# Mutating a minibinder against a MobA-like NTP transferase domain-containing protein

The starting design is a 92-residue minibinder that rests three helices against its target: SEITVEEFEESLKEVQKEVEKNLEKLKDGKDFEETAQRYINIIDFVIKKKDEYQKKHKDDDDLDEEDKKFFKVLEKRLRIIKKSIKKELKNR

The target is a MobA-like NTP transferase domain-containing protein from Pseudomonadota, possibly just one domain of it: MNKINQFTAIVLAADRATGDPVATKAGVACKAFAPIYGTPMIIRVLDALEASDMVKTIIVCGPPKSALPGCPELERRIASGRVSWLPNLDSPSRSANSGLAHIDQNAPVLLTTADHALLTSPIVRYFLGESQKAGSDATVGVVKYEDVAAAFPGAKRTVIRLQDGGVCGCNLYAFINSRGRGLVSFWQRAEDLRKRPWLLIGQTFGFKAVFLYLLGLLTLARGLKAVTARTGIEVQPVFLPFPQAGVDVDKVEDMLLVESVLAGAMPLAQEKTDSPDPFP

Backbone model:
């Protein structure tokens, strides 16, 4: 019998970022503390996780302990034990692995980020609910690019252009069992190889899959099958019917977009970009 | 697990088959020429990025003999694919 609230969530928060444009604009020490419609971004994420009723335990990786006074509500939740805090390690994948080491190996895990300002409990419930039905070791949340483009015209988003349609990532990952957690090690290998592109290709997705992707001949299913072939880990996508799930906050214009969505208003000015990019 | 130069070349031969299969599927359609030209542009872009990478690391000890073999096979196979595509465009 599966218990309600069975997931443990890991929320990755960046360390204090000197020169981060969002932190600078908001006058805060860390991007995660930037208020969005009056509420620090990380608190919006934590509230969405708690209100979902599917998350039993929350671990936040970062920001540094010295920065916590900049978000008193987060500091209170950590002090009371409502949220567990871990320091970041040298990279996001290493921080995620550190979080996993504090979780019972039989507990399913949700991995997300602190800059997911439009995350809501319905999105979390939908993603985790579908993840439990998938029958795979892990799941990845995606939204169709056309849905994001329709909902947020003129917003620039990183698009994974596949033969069967463009998708945007949502920074939502579920590790259903201990085998699925191996995707964090896969991610860490990709992170370490980011400056060695031919090794990165050969040790992650394989050259066939990457070239087929560049040529527009790779489907999402074939891409995930290539990950399975390299890792032994079965991964299924979860298509979210929430275009806002594809929005995170990296730039100042992202803050303006997110606040206009929360206020129920569209951006006052929208810019369309028609420049094709052979590499999404 | 590391991939050998031979496994890499076989992967590119498989890519060539997929390219040729897709162009054959489009042969009598309106999208053939646009798709074929897009493949050529992507191949040219990859070769250009390979050349820039090799130039940037020309004086570095990071490029050993195995790296040179991979880049040689990459350019060889991509030029073969490009030539095949150009032949299909010319014969259209």
């Amino acid at each position: 019998m599966n218990k309600i609230n069975q997931f443990t969530a890991i929320v990755l928060a960046a360390d204090r970022a000197t020169g981060d444009p969002v932190a600078t604009k908001a006058g805060v020490a860390c991007k995660a503390f930037a208020p969005i419609y009056g509420t620090p971004m990380i608190i919006r994420v934590l509230d969405a996780l708690e209100a979902s009723d599917m998350v039993k335990t929350i671990i936040v990786c970062g920001p540094p302990k010295s920065a916590l006074p900049g978000c008193p509500e987060l500091e209170r939740r950590i002090a009371s034990g409502r949220v567990s805090w871990l320091p970041n390690l040298d990279s996001p994948s290493r921080s995620a692995n550190s979080g996993l080491a504090h979780i019972d190996q039989n507990a399913p895990v949700l991995l997300t980020t602190a800059d997911h300002a439009l995350l809501t409990s319905p999105i979390v419930r939908y993603f985790l609910g579908e993840s439990q039905k998938a029958g795979s070791d892990a799941t990845v949340g995606v939204v169709k690019y056309e849905d994001v483009a329709a909902a947020f015209p003129g917003a620039k988003r990183t698009v994974i252009r596949l033969q069967d349609g463009g998708v945007c990532g949502c920074n939502l990952y579920a590790f259903i069992n201990s085998r699925g957690r191996g995707l964090v090690s896969f991610w860490q290998r990709a992170e370490d190889l980011r400056k060695r592109p031919w090794l990165l290709i050969g040790q992650t997705f394989g050259f066939k899959a990457v070239f087929l992707y560049l040529l527009g001949l790779l489907t999402l299913a074939r891409g995930l099958k290539a990950v399975t072939a390299r890792t032994g880990i079965e991964v299924q996508p979860v298509f979210l019917p929430f275009p806002q799930a594809g929005v995170d906050v990296d730039k100042v214009e992202d803050m303006l977009l997110v606040e206009s969505v929360l206020a129920g208003a569209m951006p006052l000015a929208q810019e369309k970009t028609d420049s094709p990019d052979p590499f999404p | 697990s590391e991939i050998t130069v031979e496994e890499f070349e076989e992967s590119l031969k498989e890519v060539q088959k997929e390219v040729e299969k897709n162009l054959e599927k489009l042969k009598d359609g309106k999208d053939f020429e646009e798709t074929a030209q897009r493949y050529i542009n992507i191949i040219d872009f990859v070769i250009k990025k390979k050349d820039e990478y090799q130039k940037k690391h020309k004086d570095d000890d990071d490029l050993d003999e195995e790296d040179k073999k991979f880049f040689k096979v990459l350019e060889k196979r991509l030029r073969i694919i490009k030539k095949s595509i150009k032949k299909e465009l010319k014969n259209r």

Binder helix 1 lies along the target's F207, F211, L212 and L217, with salt bridges from E14 to K208 and from E18 to R222. Helix 2 covers L214 and L215, and helix 3 meets W198 and F211. Throughout, residues numbered above 92 are the target's and the rest are the binder's.

All structures are predicted, and every change in binding is computed from them rather than measured. Each step mutates the incumbent, the best design so far, and is compared with it.

## Y39→K

What does lysine do in place of Y39, which leans on L215 from helix 2?

Predicted affinity rises, and this becomes the incumbent. K39 touches L215 and L217 and hydrogen-bonds to the L215 backbone, while R38 loses its bond there. Lysine probably suits this spot by pairing a greasy stem with a donor tip.

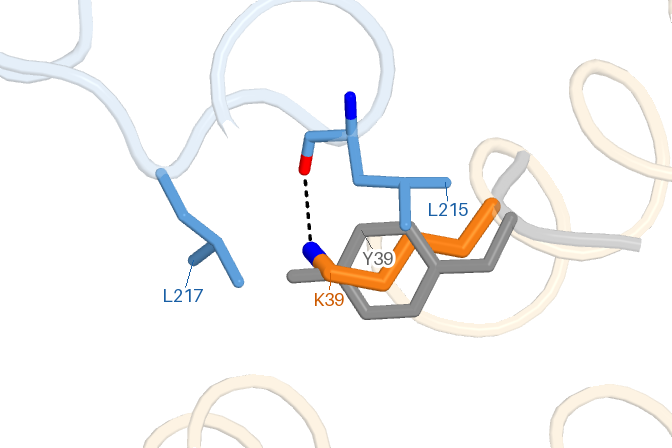
Y39→K beside target L215 and L217, with the old side chain gray, the new one orange and target residues blue. Only one of the repeated predictions is pictured each time, with dashes for its possible hydrogen bonds; some don't hold up in repeat predictions, and the text doesn't count them.

## I42→V

I42 sits against L214 and L215; what if it is shortened to valine?

Predicted affinity holds level, and the incumbent stays. Valine reaches both leucines, so the extra carbon seems dispensable.

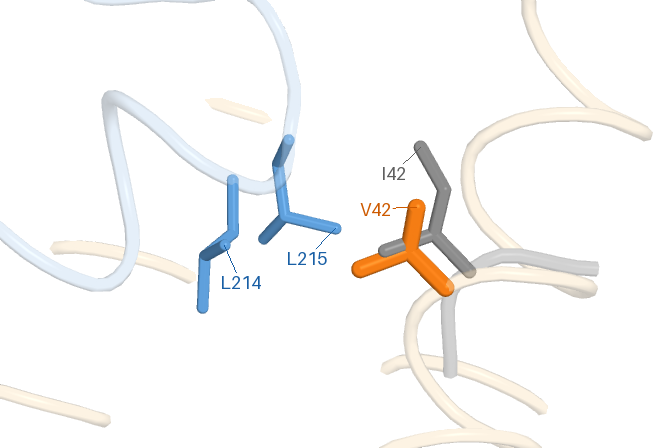
I42→V beside target L214 and L215.

## I3→F + L78→W

How do aromatic rings fare at I3, in a loop touching Q203 and F207, and L78, on helix 3 against F211?

The pair is inferior by the score. F3 keeps F207 but not Q203, W78 adds L215, and S11 leaves K208. Either ring may be too bulky.

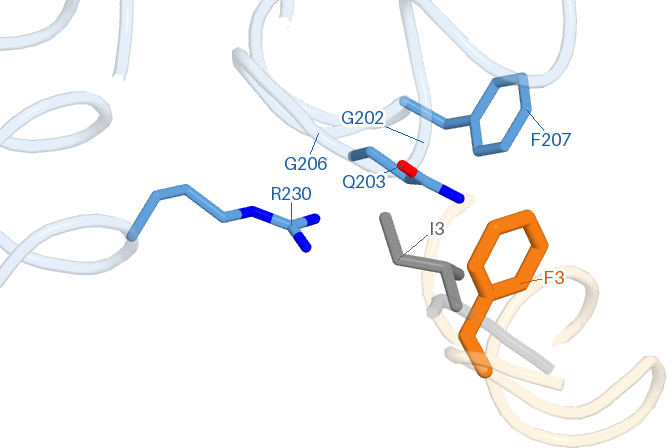
I3→F near target Q203, F207 and R230.

## D67→A

What happens when alanine replaces D67, which forms a salt bridge from helix 3 to R196?

Little changes in predicted affinity, and the mutation is not kept. A67 has no lasting contact, suggesting that the bridge contributes little.

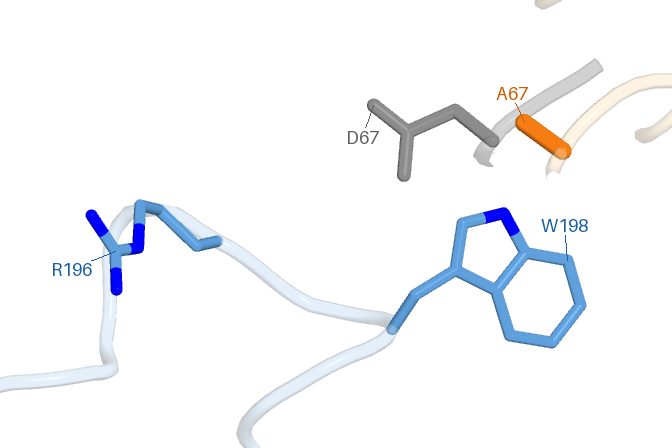
D67→A near target R196 and W198.

## I3→V + I47→L

I3 touches Q203 and F207, while I47 on helix 2 has no regular target partner; what do valine and leucine bring?

The result ties with the incumbent, which stays. V3 keeps both neighbors and its backbone hydrogen-bonds to Q203, to no evident benefit. L47 remains off the interface.

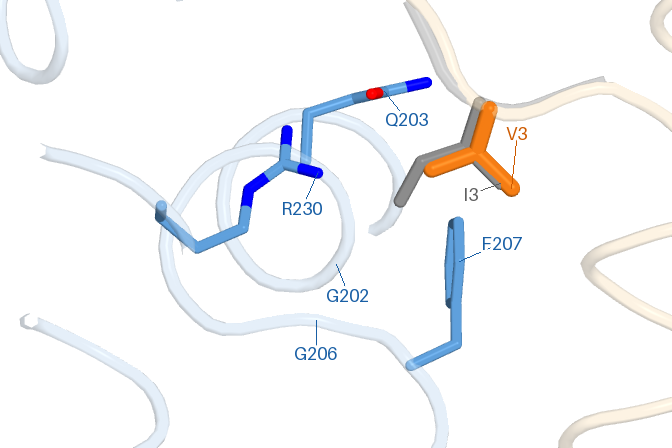
I3→V near target Q203 and F207.

## F8→M + S11→D + K30→P

On helix 1, F8 touches F207 and F211 and S11 touches K208, while loop residue K30 is off the interface. What follows from mutating all three?

The variant is superior by the score, and all three mutations carry forward. M8 keeps F207, and D11 hydrogen-bonds to the backbone of F207 and K208. Elsewhere, V46 gains F211 and F70 gains F207, while P30 stays clear. Aspartate accepting bonds from backbone amides is a plausible cause, though no mutation is isolated.

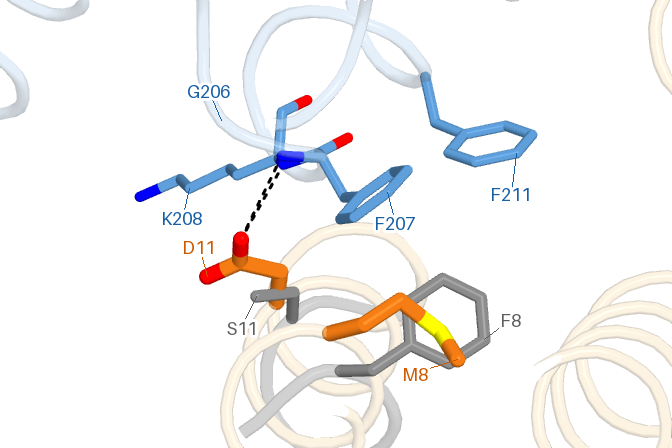
S11→D and F8→M near target F207, K208 and F211.

## D67→Y + L78→I

D67 pairs with R196 and touches W198, and L78 meets F211; how do tyrosine and isoleucine compare?

They score about the same and are set aside. Y67 lies against R196, W198 and L199 and bonds to the W198 backbone, while I78 keeps F211. The added contacts bring no net gain.

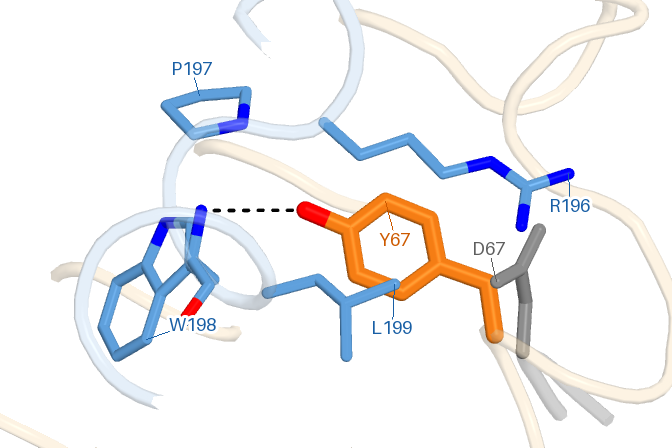
D67→Y near target R196, W198 and L199.

## M8→L + F71→M

What if other hydrophobic residues replace M8, against F207, and F71, on helix 3 against W198?

Predicted affinity is steady, so the incumbent remains. L8 and M71 keep the same partners, suggesting that neither site demands an exact shape.

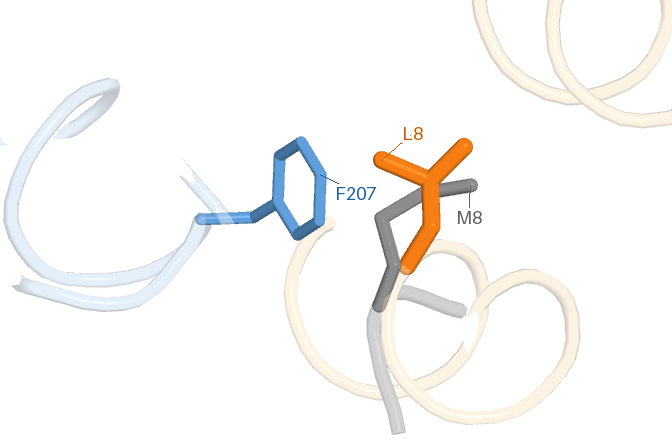
M8→L beside target F207.

## V19→F + N22→I + L74→Y

On helix 1, V19 grazes L215 and L217 and N22 touches L217; on helix 3, L74 meets F211. What do larger side chains do?

Predicted affinity falls. F19 engages both leucines, I22 keeps L217, and Y74 bonds to the backbone of F207 and F211. However, the binder shifts and loses hydrogen bonds from S1, I3 and D11, perhaps to accommodate the bulk.

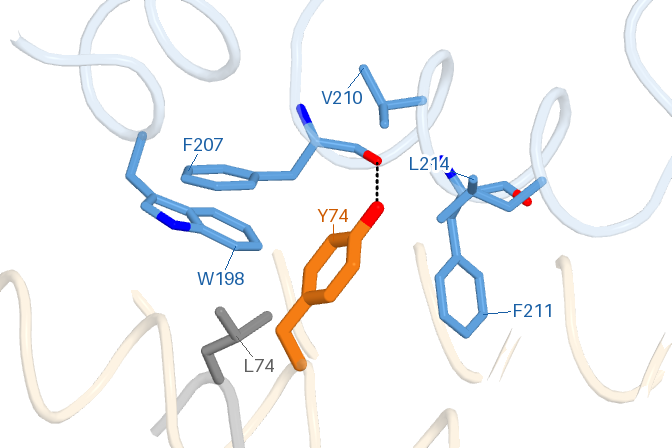
L74→Y near target W198, F207 and F211.

## M8→F + D11→N + K39→H

M8 touches F207, D11 bonds to the F207 and K208 backbone, and K39 to that of L215. How does this triple mutation fare?

It is far inferior by the score. F8 still meets F207, but N11 and H39 merely touch K208 and L215, respectively. The lost backbone bonds are likely culprits, though their shares cannot be separated.

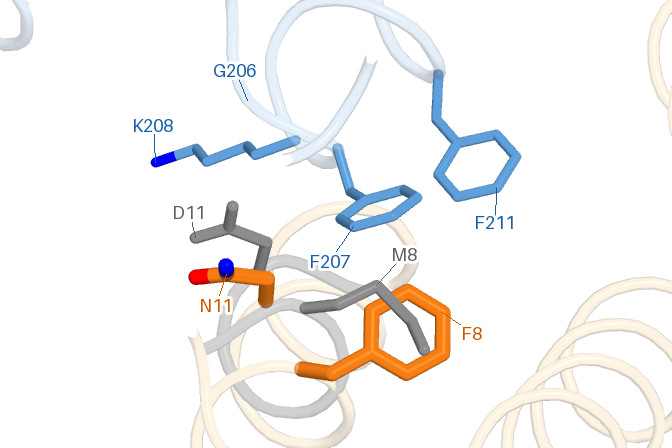
D11→N and M8→F near target F207, K208 and F211.

## E2→D + M8→V

What comes of shortening loop residue E2, which touches Q203, along with M8, which touches F207?

Predicted affinity hardly moves, and neither mutation is retained. Both partners remain. The backbone bonds from S1 to R230 and I3 to Q203 disappear, apparently at little cost.

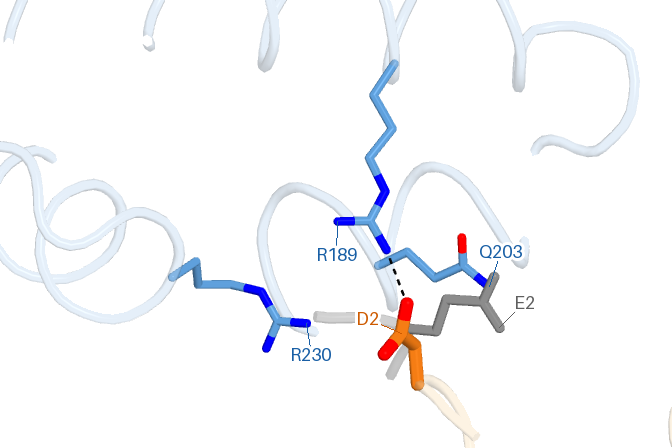
E2→D near target R189, Q203 and R230.

## E18→G + N22→F + D62→G

E18 lies on L212 and pairs with R222, N22 meets L217, and loop residue D62 brushes R196. What do two glycines and a phenylalanine change?

They bring a fall in predicted affinity. F22 keeps L217 and G62 makes no stable contact, but G18 loses both partners and the E14 bridge to K208 also goes. Lost charge pairing may be responsible, along with glycine's tendency to loosen a helix.

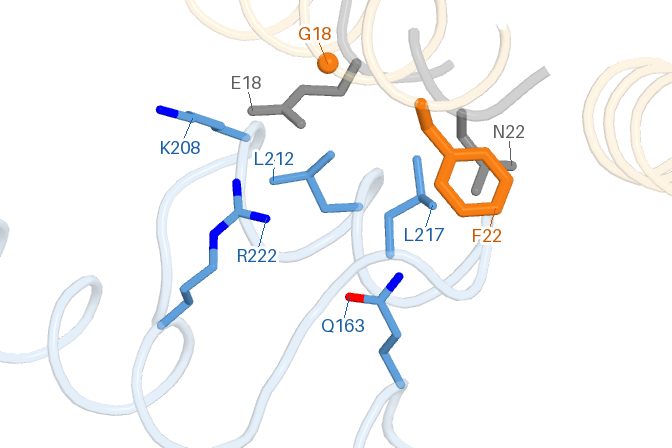
E18→G and N22→F near target L212, L217 and R222.

## L12→Y + V19→S + K39→M

What results from replacing L12, against F211, together with V19, skimming L215 and L217, and K39, bonded to the L215 backbone?

Predicted affinity falls steeply. Y12 adds F207, S19 remains marginal, and M39 touches both leucines without the hydrogen bond. This fits a need for lysine's donor tip, although the other mutations may contribute.

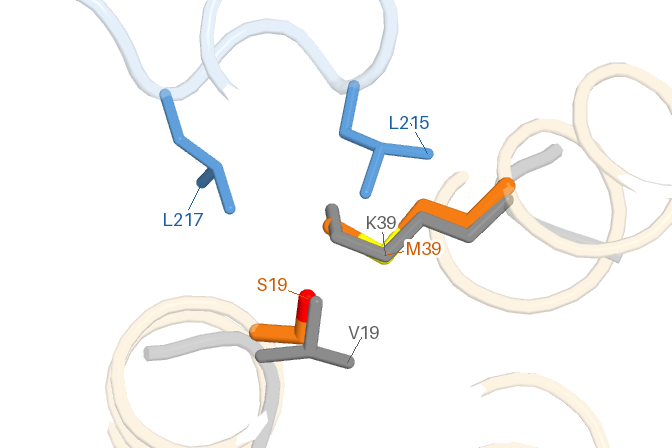
K39→M and V19→S near target L215 and L217.

## D62→F

D62 only brushes R196 from its loop; what does phenylalanine do there?

The score is essentially unchanged, as is the incumbent. F62 settles against K195 and R196, but covering these flexible, charged side chains seems to offer little.

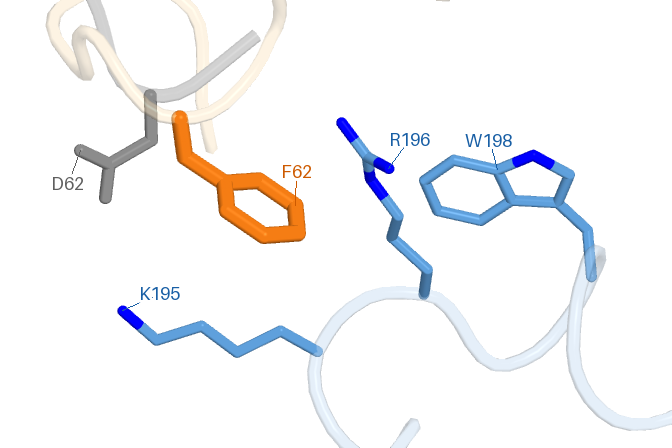
D62→F near target K195, R196 and W198.

## L12→G + I43→L

What if L12, against F211, loses its side chain while I43, grazing L215 from helix 2, becomes leucine?

Predicted affinity stays about level, and the pair is left behind. G12 gives up F211, L43 sits more fully on L215, and V46, K50 and L74 gain W198. These changes may offset one another.

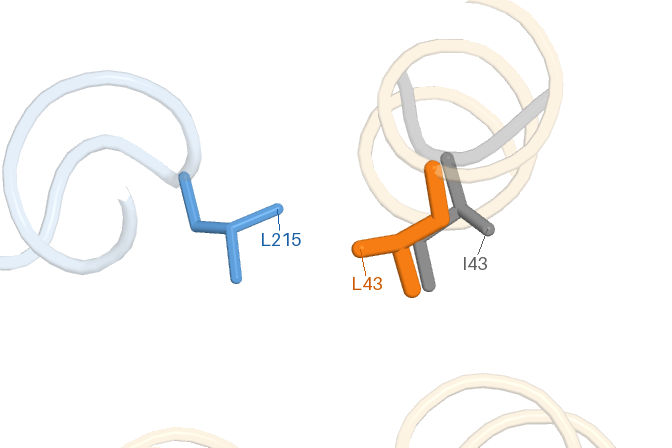
I43→L beside target L215.

## I3→V + I42→V

I3 now touches Q203, F207 and R230, with a backbone bond to Q203, and I42 covers L214 and L215. What do two valines do together?

Predicted affinity rises, giving a new incumbent. V3 touches G202 and F207, V42 keeps both leucines, and V46, K50 and L74 gain W198. The bonds from S1 to R230 and D11 to F207 are lost.

Each valine appears in a neutral step on an earlier incumbent, so the benefit may depend on their pairing or on the intervening mutations. The contacts do not explain it, since the same W198 gains occur in variants that do not improve.

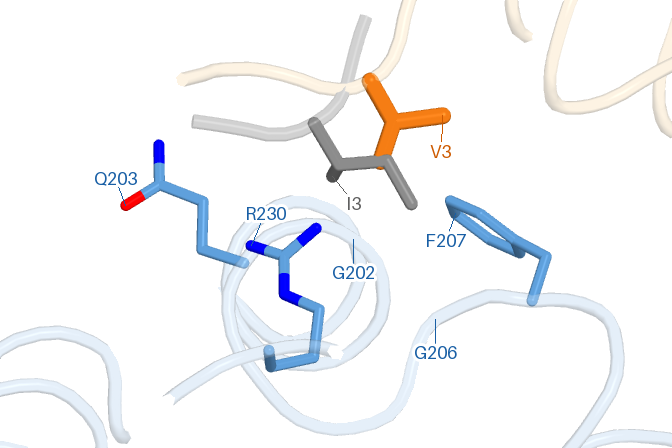
I3→V near target G202, Q203 and F207.

## E18→R + N22→L

What follows from reversing the charge of E18, which meets L212 and R222, and putting leucine at N22, beside L217?

This design is far inferior by the score. The binder adopts a different pose, with R18 just grazing Q163 and L22 lacking a stable partner. Repulsion between R18 and R222 is a plausible cause, but it is not tested alone.

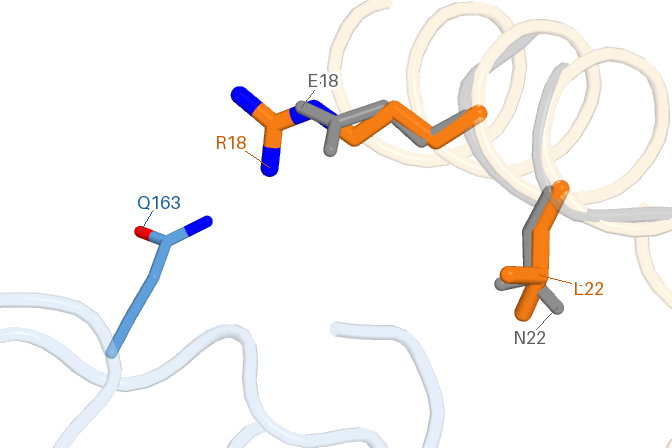
E18→R and N22→L with target Q163, the old binder laid onto the new pose.

## I3→V + F8→M + S11→D + K30→P + Y39→K + I42→V

The best design carries these six mutations: SEVTVEEMEEDLKEVQKEVEKNLEKLKDGPDFEETAQRKINVIDFVIKKKDEYQKKHKDDDDLDEEDKKFFKVLEKRLRIIKKSIKKELKNR

It is far superior to the start by the score, and its interface is predicted with confidence.

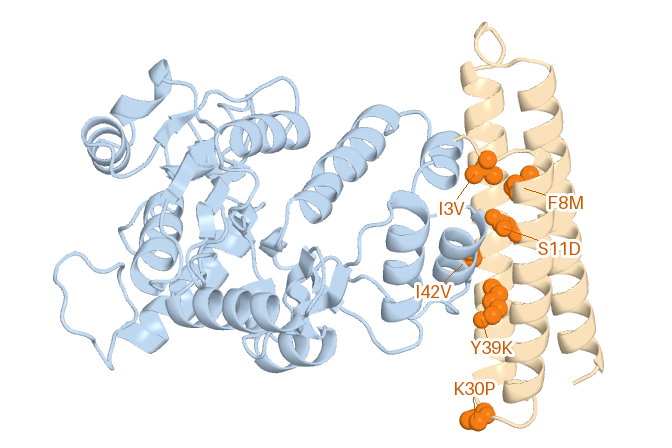
The final complex, with the target pale blue, the binder pale orange and side chains that differ from the start as orange spheres.

So what does this target want from a binder?

The predictions favor hydrophobic cover of moderate size: V3, M8 and F70 on F207; L12, V15, L74 and L78 on F211; V42 on L214 and L215; and V46, F71 and L74 on W198. Position 8 tolerates several nonpolar shapes.

Around that patch, they favor specific polar partners. Lysine at 39, bonding to the L215 backbone, is the only gain isolated by a single mutation. Combined mutations also support aspartate at 11 against the K208 backbone and glutamate at 18 facing R222, with E14 pairing with K208.

The predictions discourage combinations that remove those polar groups or crowd the interface with aromatic rings at 3 and 78 or at 19 and 74. Extra contacts around R196, from positions 62 or 67, bring no predicted advantage.